The target is the bacterial nitrilotriacetate monooxygenase component B.

Target sequence: MDGTSILPEAPQFRRVLGHFPTGVAVVTAISTEHKPVAIAVSSFTSVSLDPPLVAFLPSKSSTTLPEILAAGTFCANVLGAHQEPYSRAFSAKGGDKFTDIPWRPASSGSPIIDDVIAWIDCDITEVTEAGDHYVVFGRVRELDLASSKPPLVFFRSEYRQLG

Starting binder: PRPGETPEERAARIAARGARLIARIKRHNGFLSDEFLRSLEAEYIKRALANPYDGNGDANQFRSLD

Folding the sequences together gives this model.
Amino acid sequence: MDGTSILPEAPQFRRVLGHFPTGVAVVTAISTEHKPVAIAVSSFTSVSLDPPLVAFLPSKSSTTLPEILAAGTFCANVLGAHQEPYSRAFSAKGGDKFTDIPWRPASSGSPIIDDVIAWIDCDITEVTEAGDHYVVFGRVRELDLASSKPPLVFFRSEYRQLG
Amino acid sequence: PRPGETPEERAARIAARGARLIARIKRHNGFLSDEFLRSLEAEYIKRALANPYDGNGDANQFRSLD
């Protein structure tokens, strides 16, 4: 009876959930110091058509998320396969991550990264806790397609492409 | 860490930044309860103190679910 966990161990949890393929979104905002900040997530989704809602699920360990919350807005940037280096750069510590990443402001001020395949500009409308993560809801202000290049995919804990 | 900064001075700097961030978060997100904001502040300070670097960095953000 006891000695057999009814809860999955972390490696098994990650292995199984990693078989659900996702895109990669870079959630951007402007910090309290007026600099662009970003979090790369695989946990981005549409939530509702009316009102138009999206969500992303950042870790509570993020020190960037408080800057996004302080902005009250964000832009979700759906990365193309050619932008894998951007996702890796945003996971690195220190430095100005946007020095070599061209962008323009959305109507919220949040960065739209150049040559992404889609972007979704949002106001934050709700934040809830979910275990070791948050759920951050955004009401869509504006969205559009941009590059027609193929998407960056995350599958089995690796960056992939369609095909 | 900053040159000449004691651990006590660093803790005070991080706490002050946390308080400023929370005040701004509250201003822009009126739907958040004071209880949530206190929890968010505590987590921010905890993570900032544990990070030996003073820059922002969210390594492995999406990998925590995969």

Nothing here is measured in a lab: every structure and every outcome is a computed prediction.

Round 1 edits the binder's second helix with F36→W, and predicted affinity falls. The larger ring keeps phenylalanine's contacts with target V127, E129 and Y134 and adds L69, but the binder's tail loses packing against target H133 and F154. The extra bulk may shift the fit. The starting design remains the baseline.

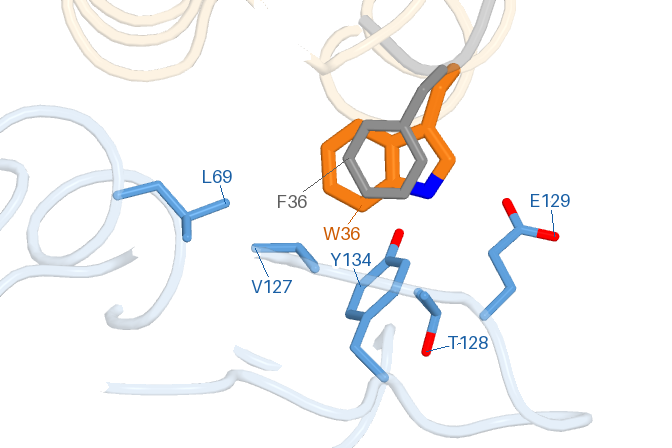
F36→W beside target L69, V127, E129 and Y134, with the old side chain gray, the new one orange and the target residues blue. The close-ups each come from a single predicted structure, whose polar contacts are dashed; some don't hold up in repeat predictions, and the text doesn't count them.

Round 2 pairs I25→Y with E43→A, and predicted affinity falls sharply. In the baseline, I25 on the first helix rests against target P66, L69 and A70, while E43 lies against target K60. The variant cannot be placed reliably, so this round cannot separate the two edits.

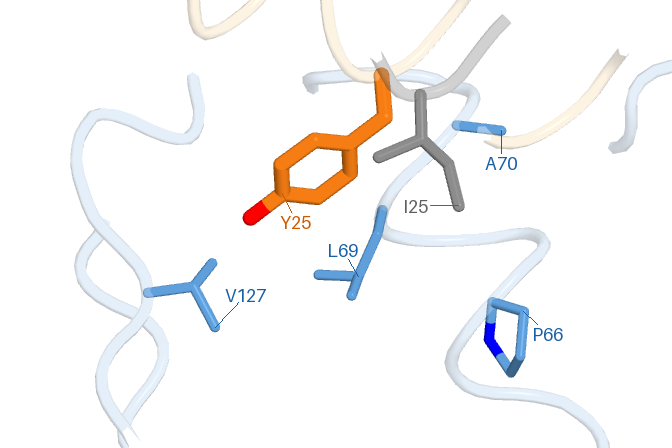
I25→Y with target P66, L69, A70 and V127.

With L40→M and D66→Q in round 3, predicted affinity rises. On the second helix, flexible methionine keeps the contact with target Y134 and also reaches L69. At the binder's C-terminus, glutamine retains aspartate's contacts with target S42 and F154, while adding hydrogen bonds to S157 and the backbone of L17 and F20. Either edit could be responsible, and both enter the baseline.

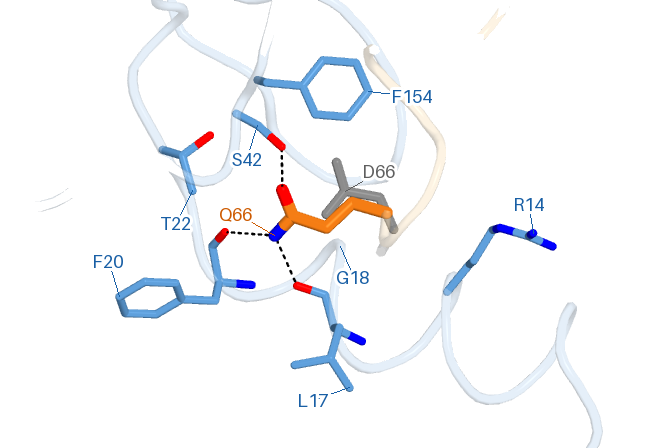
D66→Q among target L17, G18, F20, S42 and F154.

Round 4 puts N56→D and Q61→D into the binder's long terminal loop, and predicted affinity holds steady. Aspartate at 61 preserves the packing on target I39 and the hydrogen bond to the S59 backbone. Position 56 gives up target V37 and K97 at no apparent net cost. Neither edit is kept.

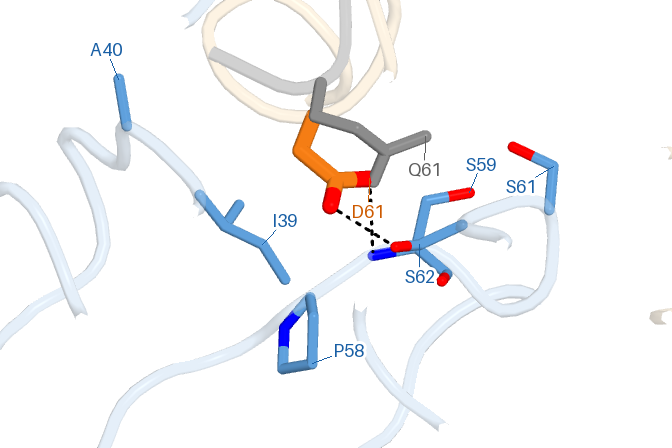
Q61→D near target I39, P58 and S59.

Round 5 tries I25→Y alone, and predicted affinity decreases steeply. Again no dependable complex emerges, so this edit suffices without E43→A. The hydrophobic patch formed by target P66, L69 and A70 probably has room for a compact isoleucine but not a long aromatic ring.

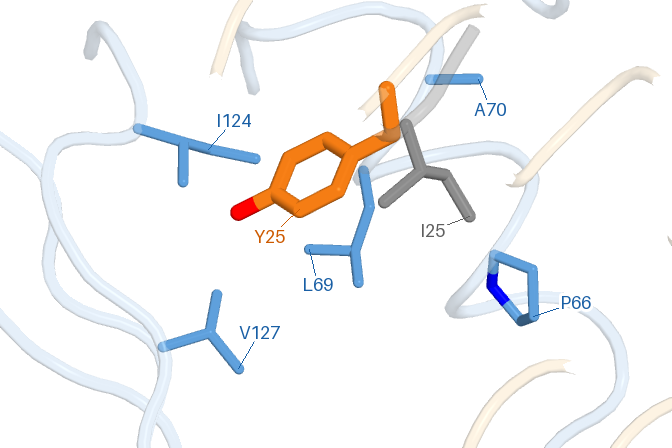
I25→Y with target P66, L69, A70, I124 and V127.

R24→K and Y44→D, in round 6, bring a large decrease in predicted affinity. Lysine still lies against target T32 and A70 but loses arginine's hydrogen bond to the A70 backbone. On the second helix, tyrosine covers target T63 and P66, whereas aspartate only grazes P66. Binder R17 also loses its salt bridges. Trading a broad ring for a small charged group is a plausible cause, though not an isolated one.

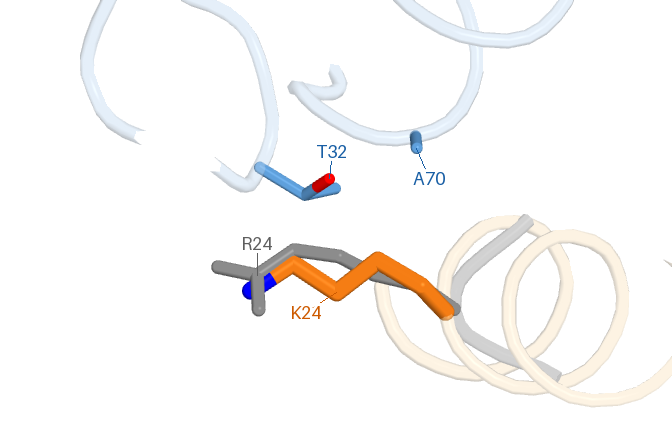
R24→K beside target T32 and A70.

Round 7 combines Y44→N and R63→V, and predicted affinity falls. Asparagine gives up most of tyrosine's packing on target T63 and P66. In the tail, position 63 loses its backbone hydrogen bond to target R14 and its contact with F154. Both losses could contribute.

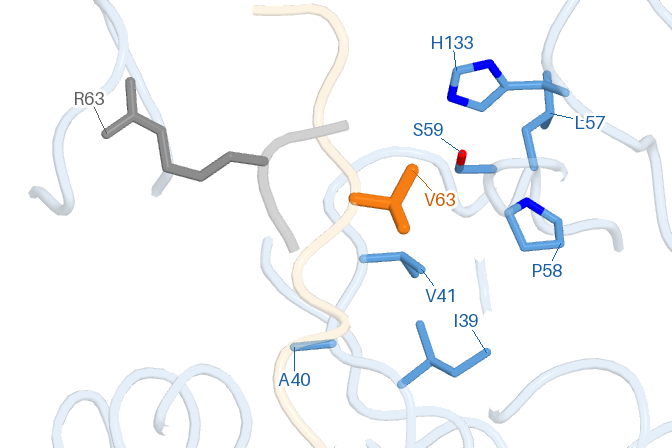
R63→V near target A40, V41, L57 and H133, with the old binder laid onto the new pose.

In round 8, Y44→L alone decreases predicted affinity. Leucine still meets target P66 but no longer reaches T63. Being hydrophobic seems insufficient here, and the reach of a ring may matter.

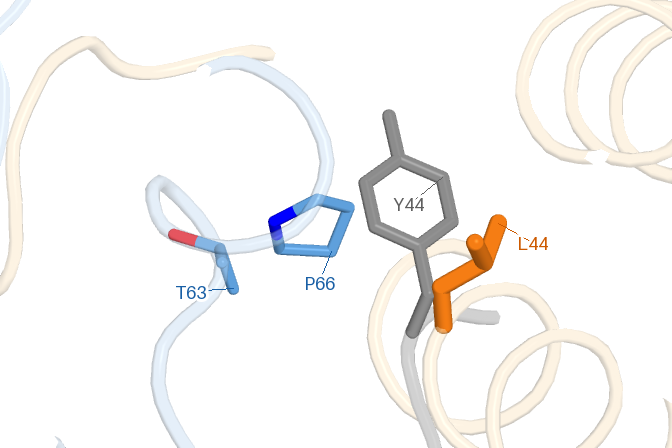
Y44→L beside target T63 and P66.

Round 9 makes N29→L in the loop between the binder's helices, and predicted affinity increases. Asparagine's hydrogen bond to the target L69 backbone gives way to packing against L69 and I124, and neighbouring binder H28 gains hydrogen bonds to the backbone of target A70 and A71. Covering these nonpolar side chains is probably worth more than the old polar bond. The baseline takes this edit.

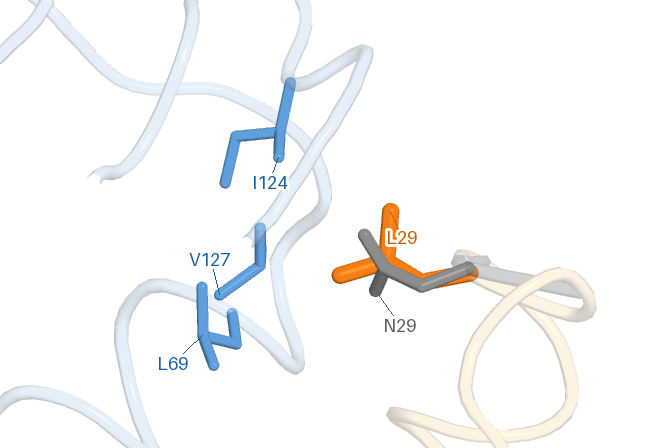
N29→L with target L69, I124 and V127.

Round 10 brings H28→R and F62→L, and predicted affinity rises. Arginine, at the end of the first helix, keeps the hydrogen bond to the target A71 backbone but drops the one to A70. In the tail, leucine preserves packing on target V41, S42, F154 and Y159 and adds V24, while its backbone stays bonded to A40 and S42. A branched side chain may suit this pocket, but the credit belongs to the pair, and both join the baseline.

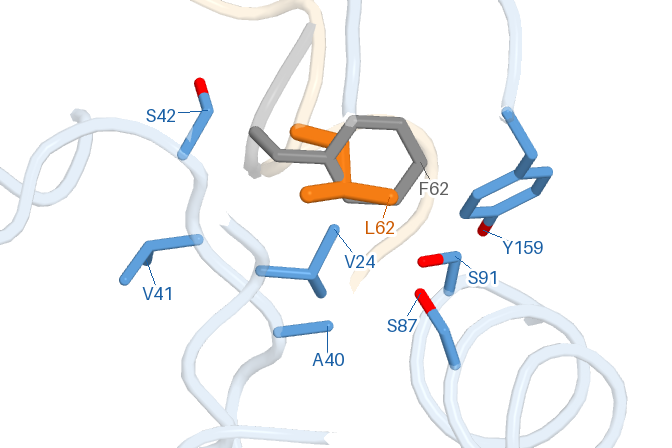
F62→L among target V24, A40, V41, S42 and Y159.

After L21→Y in round 11, predicted affinity decreases. Tyrosine touches target P66 and E67 as leucine does, but binder R17, a turn away on the first helix, loses its salt bridges to target E33 and E67. The bigger ring may nudge the helix out of position.

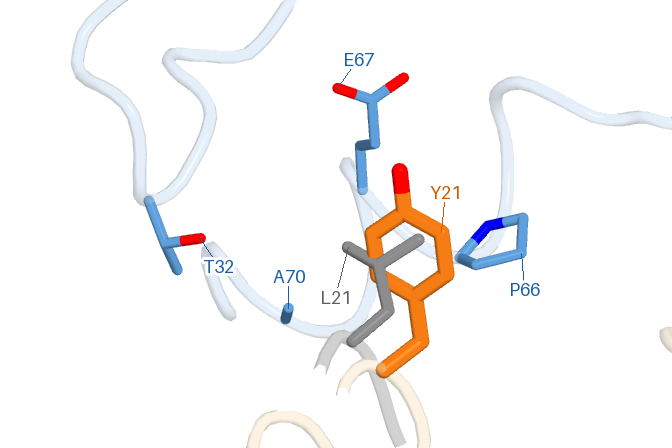
L21→Y near target T32, P66, E67 and A70.

Round 12 tests R17→K with M40→L, leaving predicted affinity about the same. Lysine's positive charge maintains the salt bridges to target E33 and E67. Leucine loses target P66 but still meets L69 and Y134, so both swaps appear to preserve the essential chemistry. The baseline stands.

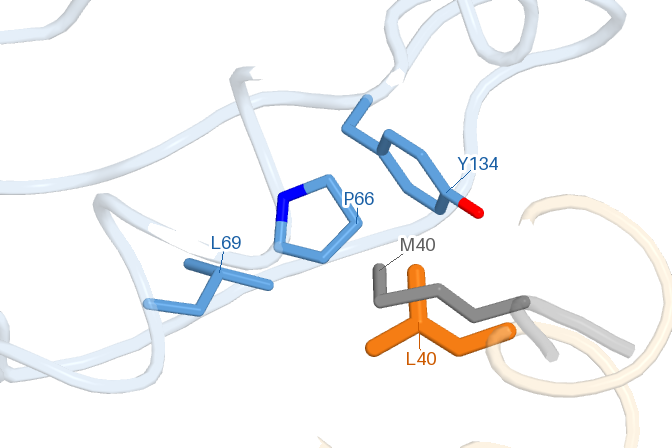
M40→L beside target P66, L69 and Y134.

I22→M and M40→L in round 13 hardly move predicted affinity, and neither is kept. Position 22 goes from no consistent contact to brushing target P66, while leucine at 40 sits against P66 and Y134. This repeated tolerance of leucine suggests that D66→Q may account for more of the gain in round 3.

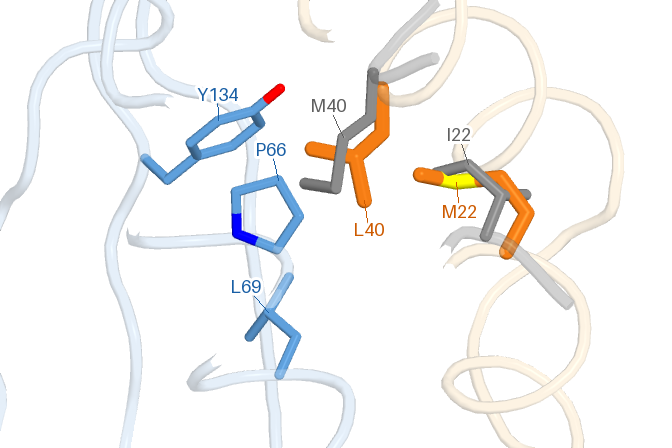
M40→L and I22→M with target P66, L69 and Y134.

Round 14 pairs Y44→F with N56→D, and predicted affinity is essentially unchanged. Phenylalanine loses target P66 but holds T63, the contact leucine lacks, suggesting that the ring matters more than the hydroxyl. Position 56 keeps its backbone bond with target G94 and loses its bond to G95. Neither edit carries forward.

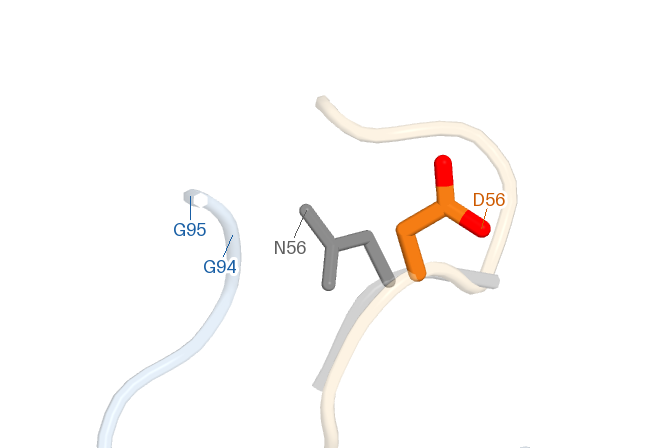
N56→D beside target G94 and G95.

With R17→K alone in round 15, predicted affinity stays level, and the baseline stays too. Arginine's packing against target E33 disappears, but the salt bridges to E33 and E67 survive. Charge seems more important here than shape.

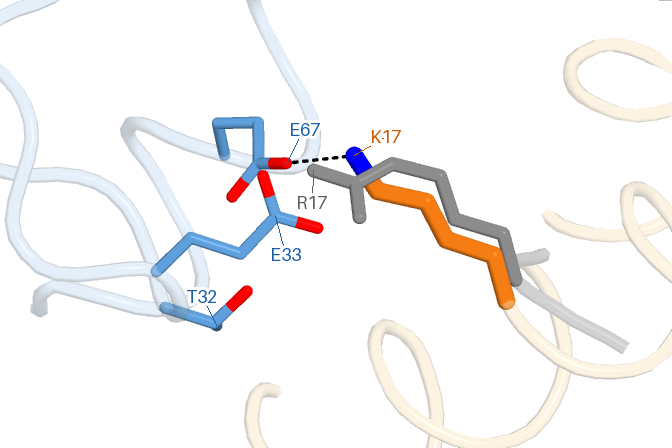
R17→K near target T32, E33 and E67.

Round 16 makes Y44→N and S64→H, and predicted affinity falls. Asparagine touches target P66 but misses T63. In the tail, histidine trades serine's hydrogen bond to target H133 for bonds to S59 and R14. The result fits a preference for a ring at 44, although the tail edit may share the blame.

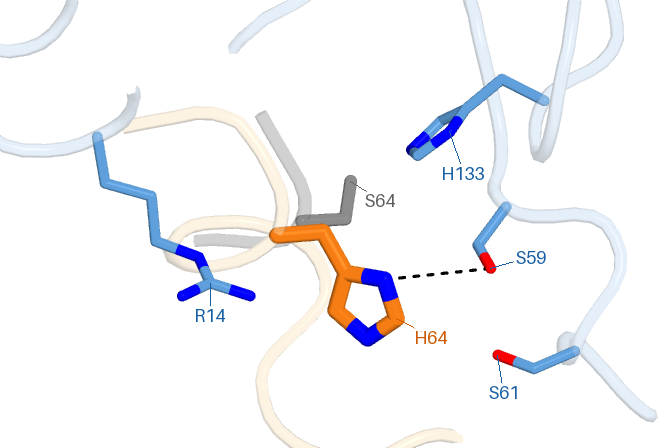
S64→H among target R14, S59, S61 and H133.

Round 17 trims a side chain with R24→A, and predicted affinity shows little change. Alanine loses the hydrogen bond to the target A70 backbone and most of the packing on T32 and A70. Those contacts appear dispensable, pointing to Y44→D as the likelier problem in round 6. The baseline keeps arginine.

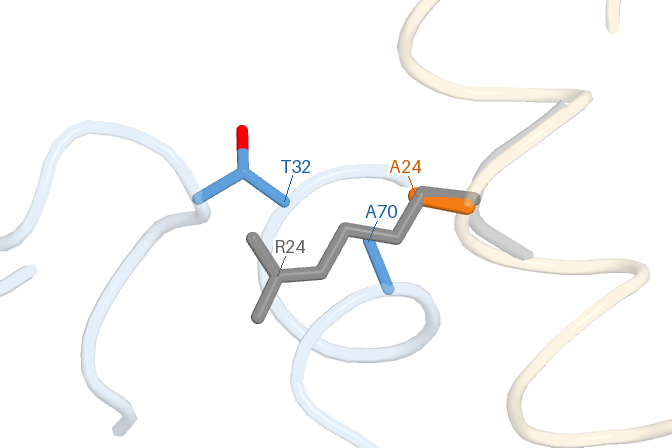
R24→A beside target T32 and A70.

L21→V and L32→V in round 18 leave predicted affinity roughly where it is. Valine at 21 still reaches target P66 and E67, while valine at 32, in the loop between the helices, lets go of target V127. Smaller side chains seem tolerable at both sites, but neither is adopted.

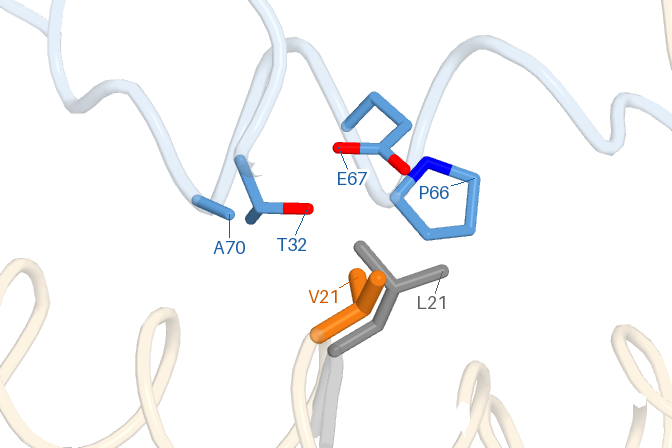
L21→V near target T32, P66, E67 and A70.

Round 19 combines F36→H and L65→T, and predicted affinity decreases. Histidine retains target E129 but loses V127 and Y134, while threonine, like leucine, lies against target H133. Lost hydrophobic packing at 36 is a likely explanation, though both edits add polarity and neither is tested alone.

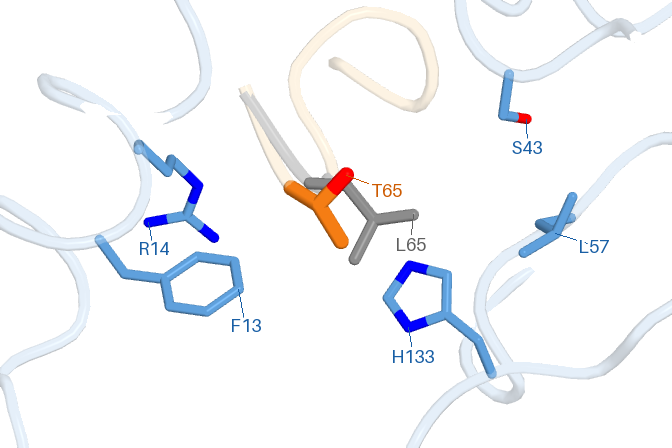
L65→T with target F13, R14, L57 and H133.

The best design is the baseline from round 10, carrying H28→R, N29→L, L40→M, F62→L and D66→Q. Its predicted affinity is far above that of the start, and its interface is modelled with confidence.

Final binder: PRPGETPEERAARIAARGARLIARIKRRLGFLSDEFLRSMEAEYIKRALANPYDGNGDANQLRSLQ

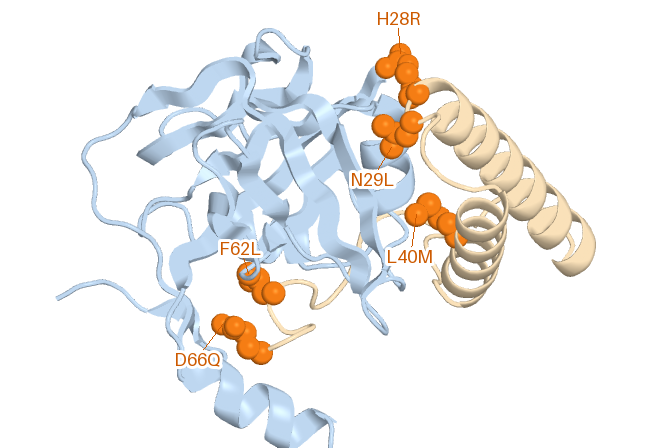
The whole final complex, with the target pale blue, the binder pale orange and the side chains that differ from the start shown as orange spheres.

Against this target, the predictions favor well-sized hydrophobic side chains over the surface around P66, L69, I124, V127 and Y134. On the binder, that means isoleucine at 25, leucine at 29, phenylalanine at 36 and methionine or leucine at 40. They also favor an aromatic ring at 44 that reaches target T63, and a positive charge at 17 facing target E33 and E67. Leucine at 62 in the pocket by target V24 and Y159 is favored as part of a pair of edits, as are arginine at 28 and glutamine at 66, which both hydrogen bond to the target backbone.

Binder position 24 tolerates a much smaller side chain. Elsewhere, the predictions argue against tyrosine at 21 and especially at 25, against tryptophan and probably histidine at 36, and against removing the ring at 44.